# Reading a minibinder interface, swap by swap

The target was a membrane-binding protein from Flavobacterium, possibly just one domain of it. Every structure here was computed, and every gain, loss or lack of change is an estimate rather than a measurement.

Target sequence: MKKYIMIAAVLISSVVMAQNKQPKLEAVGDMVKVTYLHDNGQVQQQGYYKNGKLEGQWVSFDDKGNKVAVAEYNNGQKVGTWLHWNEAAISQVSYSNNRIASVRNIKKDNLVNVD

Starting minibinder, 76 residues: SSSAIEIIKKVQEIISEIQKRAFESFQSEVERIIEEAENSDDKSEEEAMKEIIDVEFDFIFEKRQEKFKLWLKLLN

Backbone model:
């Protein structure tokens, strides 16, 4: 009971406020590269559309340039390994055609750089 | 032109309202998932966690795309 309440609270607190600016669009081969910006001009979210659907890697950033989430799409379907950075942990989520196959959480306080 | 500026401003207002509603819908959906898991023996903690993760990723990546689709419609 308390465990997923805390997980949900952490997920809610990591949600980025919506932006109201139009995205930048760039044609790249048969795809459209889409870039959303924060109010301070840093990249908020970036990825591709192909045939009107999400395609390839999509990345979301906070207003300080740190990654918040990494996604992978194929023909609009969630695939591959997804990452979410929150206050306490990094969630690694594996998708198979929109379905979560596995979840692995790595607490950030267990990550230590050794000089 | 001033006409183009007014159209862009109106599109921005519509996008802002859609994003506010998307965020409120996200919060309500997470709260519902938590309540169902607390009040039901049929839903495991793991299943509830997966549902919340999926809803969060939808909010991060897919709900924001609704403003892009609306923007394209208003330019037609």
């Amino acid at each position: 009971m308390k465990k997923y309440i805390m997980i949900a609270a952490v997920l809610i607190s990591s949600v980025v406020m919506a932006q109201n600016k139009q995205p930048k669009l760039e044609a790249v081969g048969d795809m459209v590269k889409v870039t959303y910006l924060h109010d301070n001009g840093q990249v908020q979210q970036q990825g591709y559309y192909k045939n009107g659907k999400l395609e390839g890697q999509w990345v979301s950033f906070d207003d300080k340039g740190n990654k918040v989430a990494v996604a992978e799409y194929n023909n609009g379907q969630k695939v591959g390994t997804w990452l979410h950075w929150n206050e306490a942990a990094i969630s690694q989520v594996s998708y198979s055609n929109n379905r979560i196959a596995s979840v692995r959480n790595i607490k950030k306080d267990n990550l230590v750089n050794v000089d | 032109s001033s006409s183009a500026i007014e159209i862009i401003k109106k599109v921005q207002e519509i996008i802002s309202e859609i994003q506010k509603r998307a965020f409120e819908s996200f919060q309500s959906e997470v709260e519902r998932i938590i309540e169902e898991a607390e009040n039901s023996d049929d839903k495991s903690e793991e299943e509830a966690m997966k549902e919340i993760i999926d809803v969060e990723f939808d909010f991060i990546f897919e709900k924001r795309q609704e403003k892009f689709k609306l923007w394209l419609k208003l330019l037609n």

The binder had two helices, and the second lay across the target's strands. Binder Phe57 and Phe61 packed on an aromatic-rich surface including target Trp58, Trp82 and Tyr95. To one side, binder Asp54 and Asp58 formed salt bridges with target Lys78. To the other, binder Gln65 and Phe68 met target Tyr49.

Each round altered the current lead, initially this design, and was compared with it. Swapped residues always belong to the binder, and the partners they touch to the target.

## Round 1

Aspartate 54 went to glutamate and arginine 64 to leucine. Asp54 had paired with target Lys78 and hydrogen-bonded to Tyr95, while Arg64 had bonded to Gln44 and the Val16 backbone.

The variant ranked worse, with no reliable binding pose. Glutamate keeps the charge but reaches farther, and leucine's side chain cannot hydrogen-bond, so either could have disturbed a polar contact.

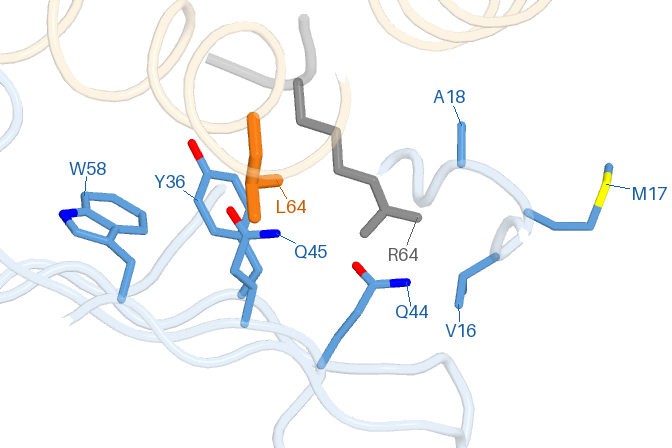
Arginine 64 to leucine, overlaid on the earlier pose near target Val16 and Gln44, with the old side chain gray, the new orange and the target blue. Each close-up shows one of several predicted models, with close polar atoms joined by dashes; the text follows the consensus of the predictions, so the two can differ.

## Round 2

The swaps were isoleucine 15 to leucine and phenylalanine 61 to asparagine. Ile15 had no steady partner, whereas Phe61 sat among target Trp58, Ala69, Ala71 and Trp82.

This design ranked worse and could not be placed confidently. Small, polar asparagine probably filled the ring's hydrophobic site poorly.

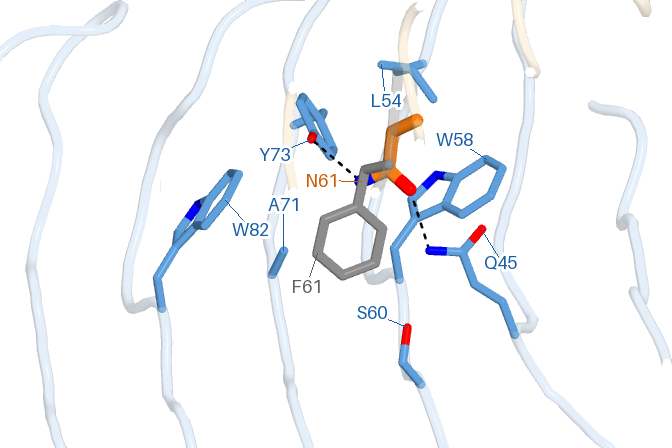
Phenylalanine 61 to asparagine, among target Trp58, Ala71 and Trp82.

## Round 3

This round changed glutamate 45 to methionine, aspartate 54 to threonine, phenylalanine 59 to tyrosine and lysine 67 to methionine. Asp54 held target Lys78 and Tyr95, Lys67 grazed Gln19 and Asn20, and the others lacked steady contacts.

It ranked worse, its pose uncertain. Neutral threonine cannot form a salt bridge, one possible cause among several.

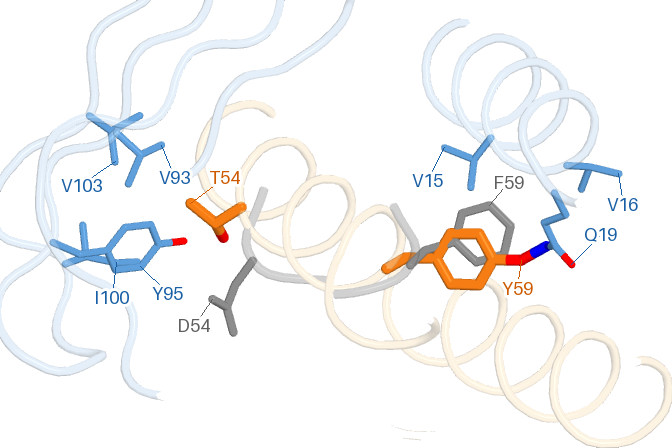
Aspartate 54 to threonine and phenylalanine 59 to tyrosine, with target Val16, Tyr95 and Ile100.

## Round 4

Alanine 37 became tyrosine and phenylalanine 59 became leucine. Neither had touched the target consistently.

The pair ranked worse and gave no dependable pose. The contacts do not explain why.

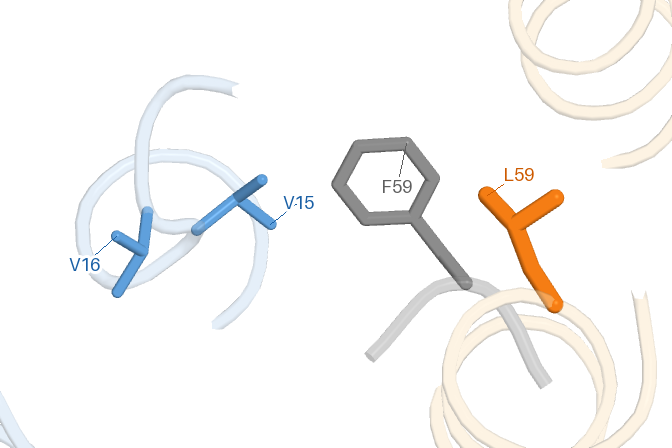
Phenylalanine 59 to leucine, overlaid on the earlier pose beside target Val15 and Val16.

## Round 5

Lysine 50 changed to valine, phenylalanine 68 to tyrosine and leucine 74 to tyrosine. Lys50 had rested on target Ile100 and Phe68 on Leu25 and Tyr49, while Leu74 had no regular partner.

The combination ranked better and became the current lead. Val50 added target Val103 to its contacts, Tyr68 added Val34, and Tyr74 stayed clear. Fuller hydrophobic packing may have helped, although binder Ile53 lost its grip on Val93, Ile100 and Val103.

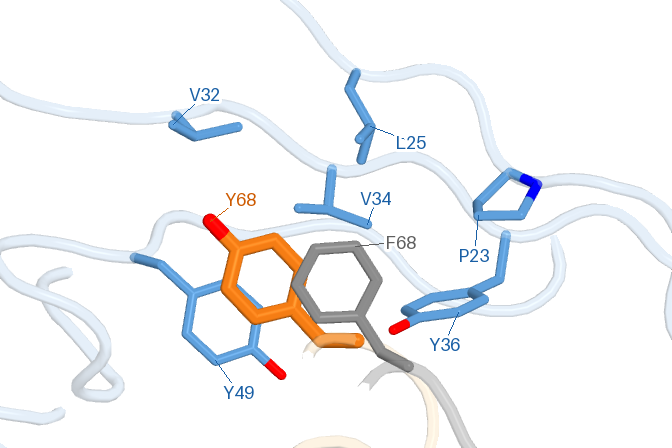
Phenylalanine 68 to tyrosine, beside target Leu25, Val34 and Tyr49.

## Round 6

Next came glutamine 12 to arginine, valine 50 to leucine and phenylalanine 59 to isoleucine. Gln12 had brushed target Asn20, Val50 had packed on Ile100 and Val103, and Phe59 now touched Val16.

The result ranked far worse, without a trustworthy pose. Leucine may have fitted less well than compact valine, or the ring at 59 may have been missed.

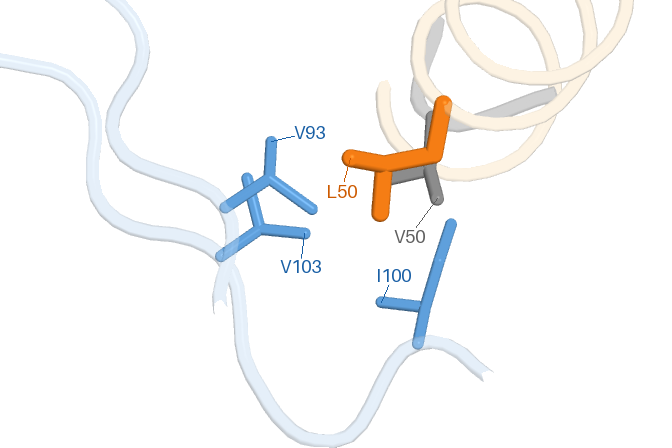
Valine 50 to leucine, overlaid on the earlier pose near target Ile100 and Val103.

## Round 7

Glutamine 27 went to leucine and isoleucine 60 to arginine. Gln27 had no steady contact, and Ile60 made a backbone hydrogen bond to target Gln45.

This variant ranked better and took over as the current lead. The pose shifted, bringing Leu27 and binder Phe26 onto target Leu11. Arg60 kept the backbone bond, hydrogen-bonded to Ser13 and packed on Met17 and Ala69. Both swaps plausibly helped engage the target's N-terminal region.

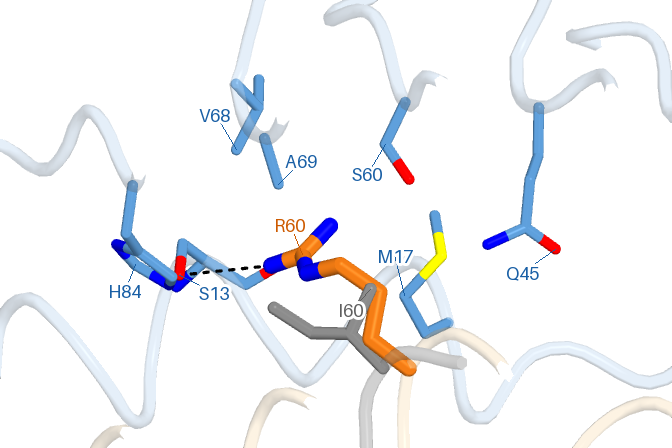
Isoleucine 60 to arginine, with target Ser13, Met17, Gln45 and Ala69.

## Round 8

The swaps were isoleucine 15 to valine, isoleucine 53 to leucine and glutamate 56 to tyrosine. Ile15 had grazed target Asn20, and Ile53 had skimmed Val93 and its surroundings. Glu56 had hydrogen-bonded to Ser14 and His84.

The design ranked worse. In a shifted pose, Val15 packed on Asn20, Leu53 on Ile7 and Ser91, and Tyr56 on Leu11 and His84. Binder Phe23 left target Ser14 and Ala18, but these mixed changes identified no clear cause.

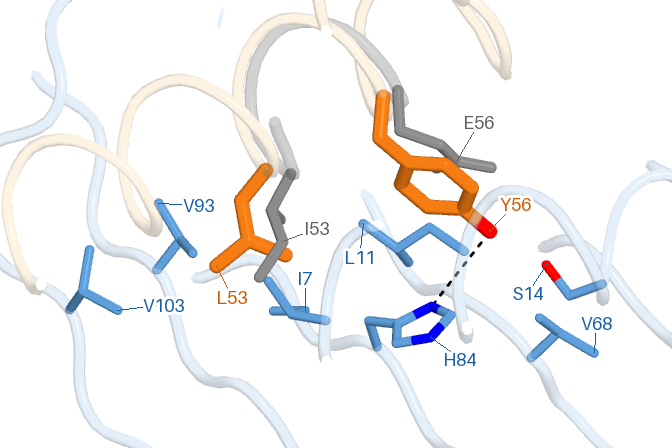
Glutamate 56 to tyrosine and isoleucine 53 to leucine, near target Ile7, Leu11 and His84.

## Round 9

Glutamate 45 became aspartate and isoleucine 52 became leucine. They had packed on target Lys3 and Ile7, respectively.

Though chemically mild, the pair ranked far worse. The pose moved, with Asp45 only skimming Tyr4 and Leu52 packing on it. A shorter acid or a differently branched side chain may have suited the target's N-terminal helix less well.

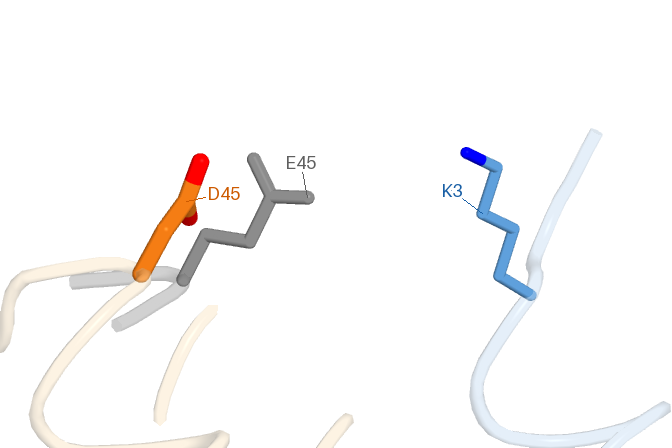
Glutamate 45 to aspartate, beside target Lys3.

## Round 10

Isoleucine 15 changed to valine and arginine 60 to valine. Ile15 lay lightly against target Asn20, while Arg60 reached Ser13, Met17 and Ala69.

The variant ranked worse. Val15 packed on Asn20, but Val60 retained only the backbone bond to Gln45, and the pose shifted. Valine probably lacked arginine's reach and polar tip.

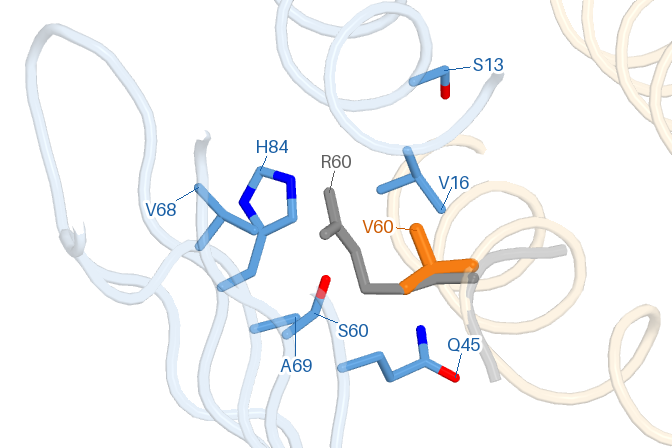
Arginine 60 to valine, with target Ser13, Gln45 and Ala69.

## Round 11

Arginine 60 went back to isoleucine, alongside leucine 75 to phenylalanine. Arg60 had the same partners as before, and Leu75 packed on target Leu25 and Val32.

This ranked far worse. The binder shifted, Ile60 kept just the Gln45 backbone bond, and Phe75 found no steady partner. Losing contacts at both sites likely contributed.

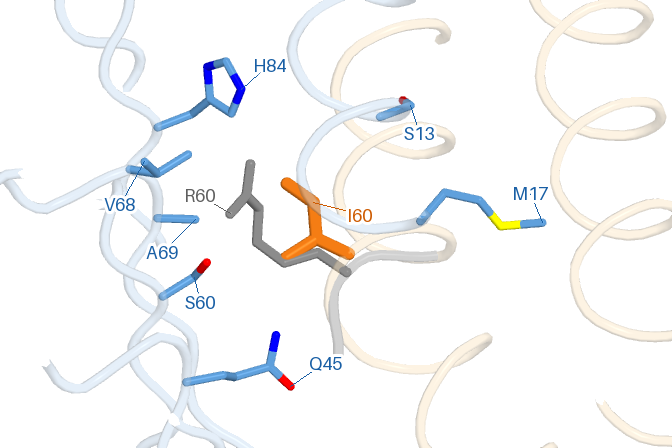
Arginine 60 to isoleucine, near target Ser13, Met17 and Gln45.

## Round 12

This round changed phenylalanine 57 to lysine and arginine 64 to phenylalanine. Phe57 had covered target Trp82, His84, Val93 and Tyr95. Arg64 had packed on Tyr36 and bonded to Gln44, Gln45 and the Met17 backbone.

The design ranked far worse, and no convincing pose emerged. A charge on a largely hydrophobic patch and a nonpolar ring among polar partners were both plausible liabilities.

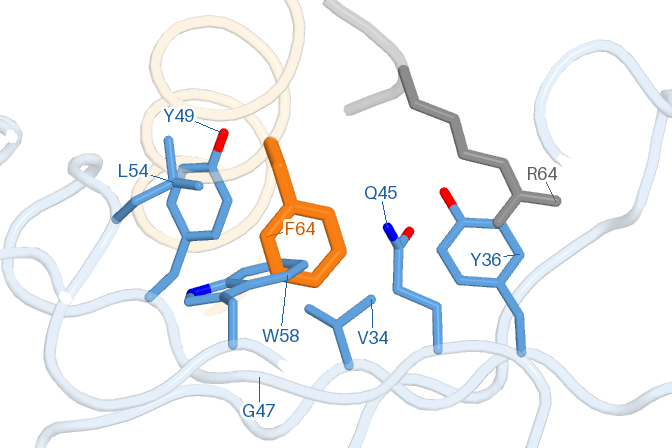
Arginine 64 to phenylalanine, overlaid on the earlier pose near target Tyr36, Gln45 and Trp58.

## Round 13

The swaps were glutamine 19 to serine, phenylalanine 26 to leucine, phenylalanine 61 to tyrosine and arginine 64 to leucine. Gln19 had touched target Met17 and Ala18, and Phe26 had touched Leu11 and Ser14. Phe61 occupied the site between Trp58 and Trp82, and Arg64 bonded to Gln44 and Gln45.

Together they ranked far worse. Ser19 and Leu26 made thinner contact. Tyr61 hydrogen-bonded to target Ser60 but left Gln45, Val59 and Ala69, while Leu64 packed on Tyr36 and Trp58 without arginine's bonds. The new contacts apparently did not repay the losses.

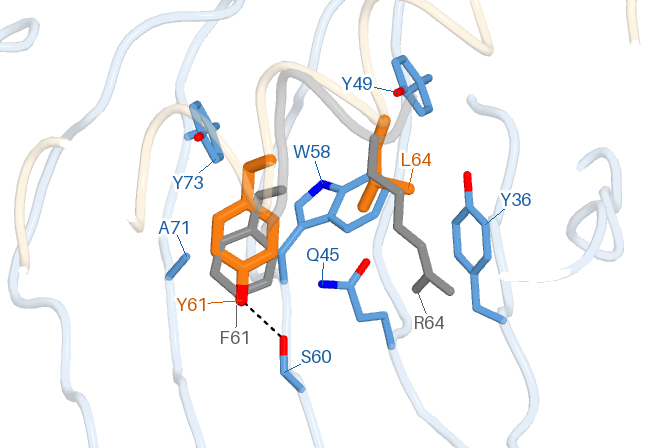
Phenylalanine 61 to tyrosine and arginine 64 to leucine, with target Tyr36, Trp58 and Ser60.

## Round 14

Isoleucine 15 went to leucine, serine 16 to histidine, glutamate 56 to alanine and arginine 64 to histidine. The first two had bordered target Asn20. Glu56 had bonded to Ser14 and His84, and Arg64 to Met17, Gln44 and Gln45.

The variant ranked worse. In the shifted pose, Leu15 packed on Asn20 while His16 only brushed it, and His64 bonded to Gln45 and Tyr49. Ala56 touched Ile12 but no longer reached His84, which may have contributed.

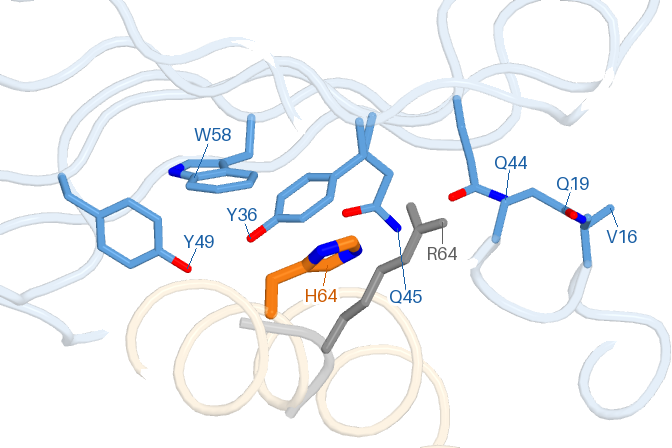
Arginine 64 to histidine, near target Tyr36, Gln45 and Tyr49.

## Round 15

Valine 50 became glycine, glutamate 56 became tyrosine, arginine 64 became glutamine and glutamine 65 became arginine. Val50 had packed on target Val103, and Glu56 and Arg64 held the bonds just described. Gln65 had bonded to Tyr36 and Gln45.

This set ranked far better and became the current lead. Gly50 made only slight contact, Tyr56 packed on target Leu11 and His84, and Gln64 made a backbone hydrogen bond with Tyr36. Arg65 lay on Tyr49 and Leu54 and bonded to the Gly52 backbone. The pose shifted, placing binder Phe26 and Leu27 on target Ile12.

The benefit may have come from the combination. Tyr56 had also appeared in round 8, which ranked worse, and no swap here was tested alone.

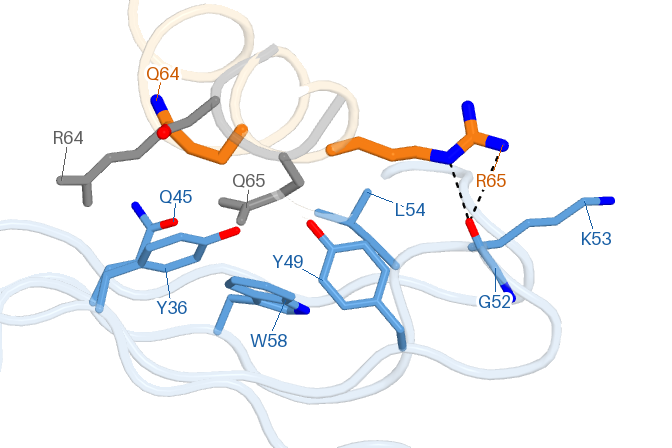
Glutamine 65 to arginine and arginine 64 to glutamine, with target Tyr36, Tyr49, Gly52 and Leu54.

## Round 16

Glutamine 19 changed to arginine, isoleucine 52 to leucine and phenylalanine 59 to tyrosine. Gln19 had packed on target Met17, Ile52 on Tyr4 and Ala8, and Phe59 on Val15.

The design ranked far worse and had no credible pose. All three swaps altered contacts with the target's hydrophobic N-terminal stretch, where added polarity or different branching may have fitted badly.

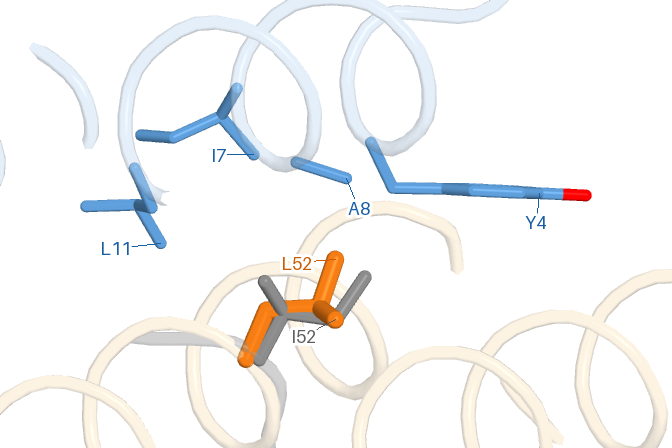
Isoleucine 52 to leucine, beside target Tyr4, Ile7 and Ala8.

## Round 17

The swaps were phenylalanine 23 to leucine, glutamate 38 to aspartate, tyrosine 56 to methionine and aspartate 58 to leucine. Phe23 had touched target Val15 and Met17, Glu38 had touched Tyr4, and Tyr56 lay on Leu11 and His84. Asp58 paired with Lys78.

The variant ranked far worse, with its placement unresolved. Removing aromatic packing and a salt bridge together probably cost too much.

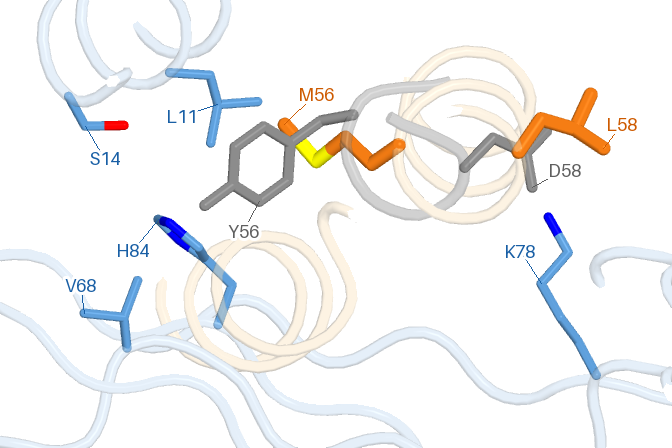
Tyrosine 56 to methionine and aspartate 58 to leucine, overlaid on the earlier pose near target Leu11, Lys78 and His84.

## The resulting design

The round 15 design was the best overall, ranking far better than the start with a confidently predicted interface. It carried Leu27, Gly50, Tyr56, Arg60, Gln64, Arg65, Tyr68 and Tyr74.

Final sequence: SSSAIEIIKKVQEIISEIQKRAFESFLSEVERIIEEAENSDDKSEEEAMGEIIDVYFDFRFEKQREKYKLWLKYLN

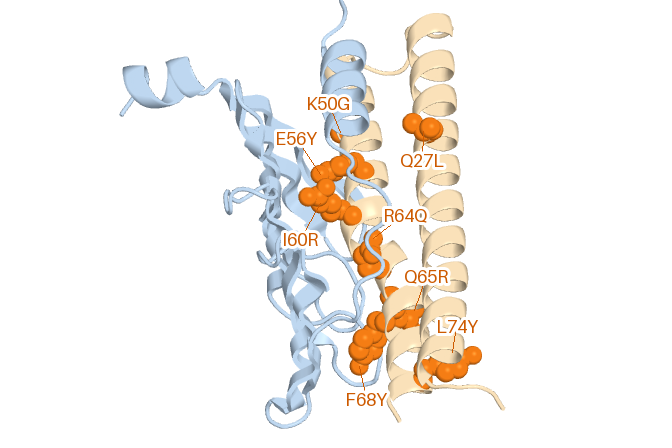
The final complex, with the target pale blue, the binder pale orange and side chains that differ from the start as orange spheres.

## What this target wants

Because swaps always came in groups, these preferences are inferences. The predictions favor phenylalanines at binder positions 57 and 61, covering the target surface around Trp58, Trp82 and Tyr95. They favor aspartates at 54 and 58, facing target Lys78.

Long side chains with polar tips suited positions 60 and 65. Arg60 ended beside target Ser60, and Arg65 reached the Gly52 loop. Glutamine at 64, tyrosine at 68 and a small residue at 50 accompanied improvements.

The predictions also favor covering the target's N-terminal region with hydrophobic side chains, here binder Phe23, Phe26, Leu27, Ile52, Tyr56 and Phe59.

The modelling argues against polar replacements at 57 or 61, altering the aspartates, short hydrophobic residues at 60, and leucine or phenylalanine at 64. Even mild swaps deserve caution, since every variant that replaced Ile52 or Phe59 ranked worse.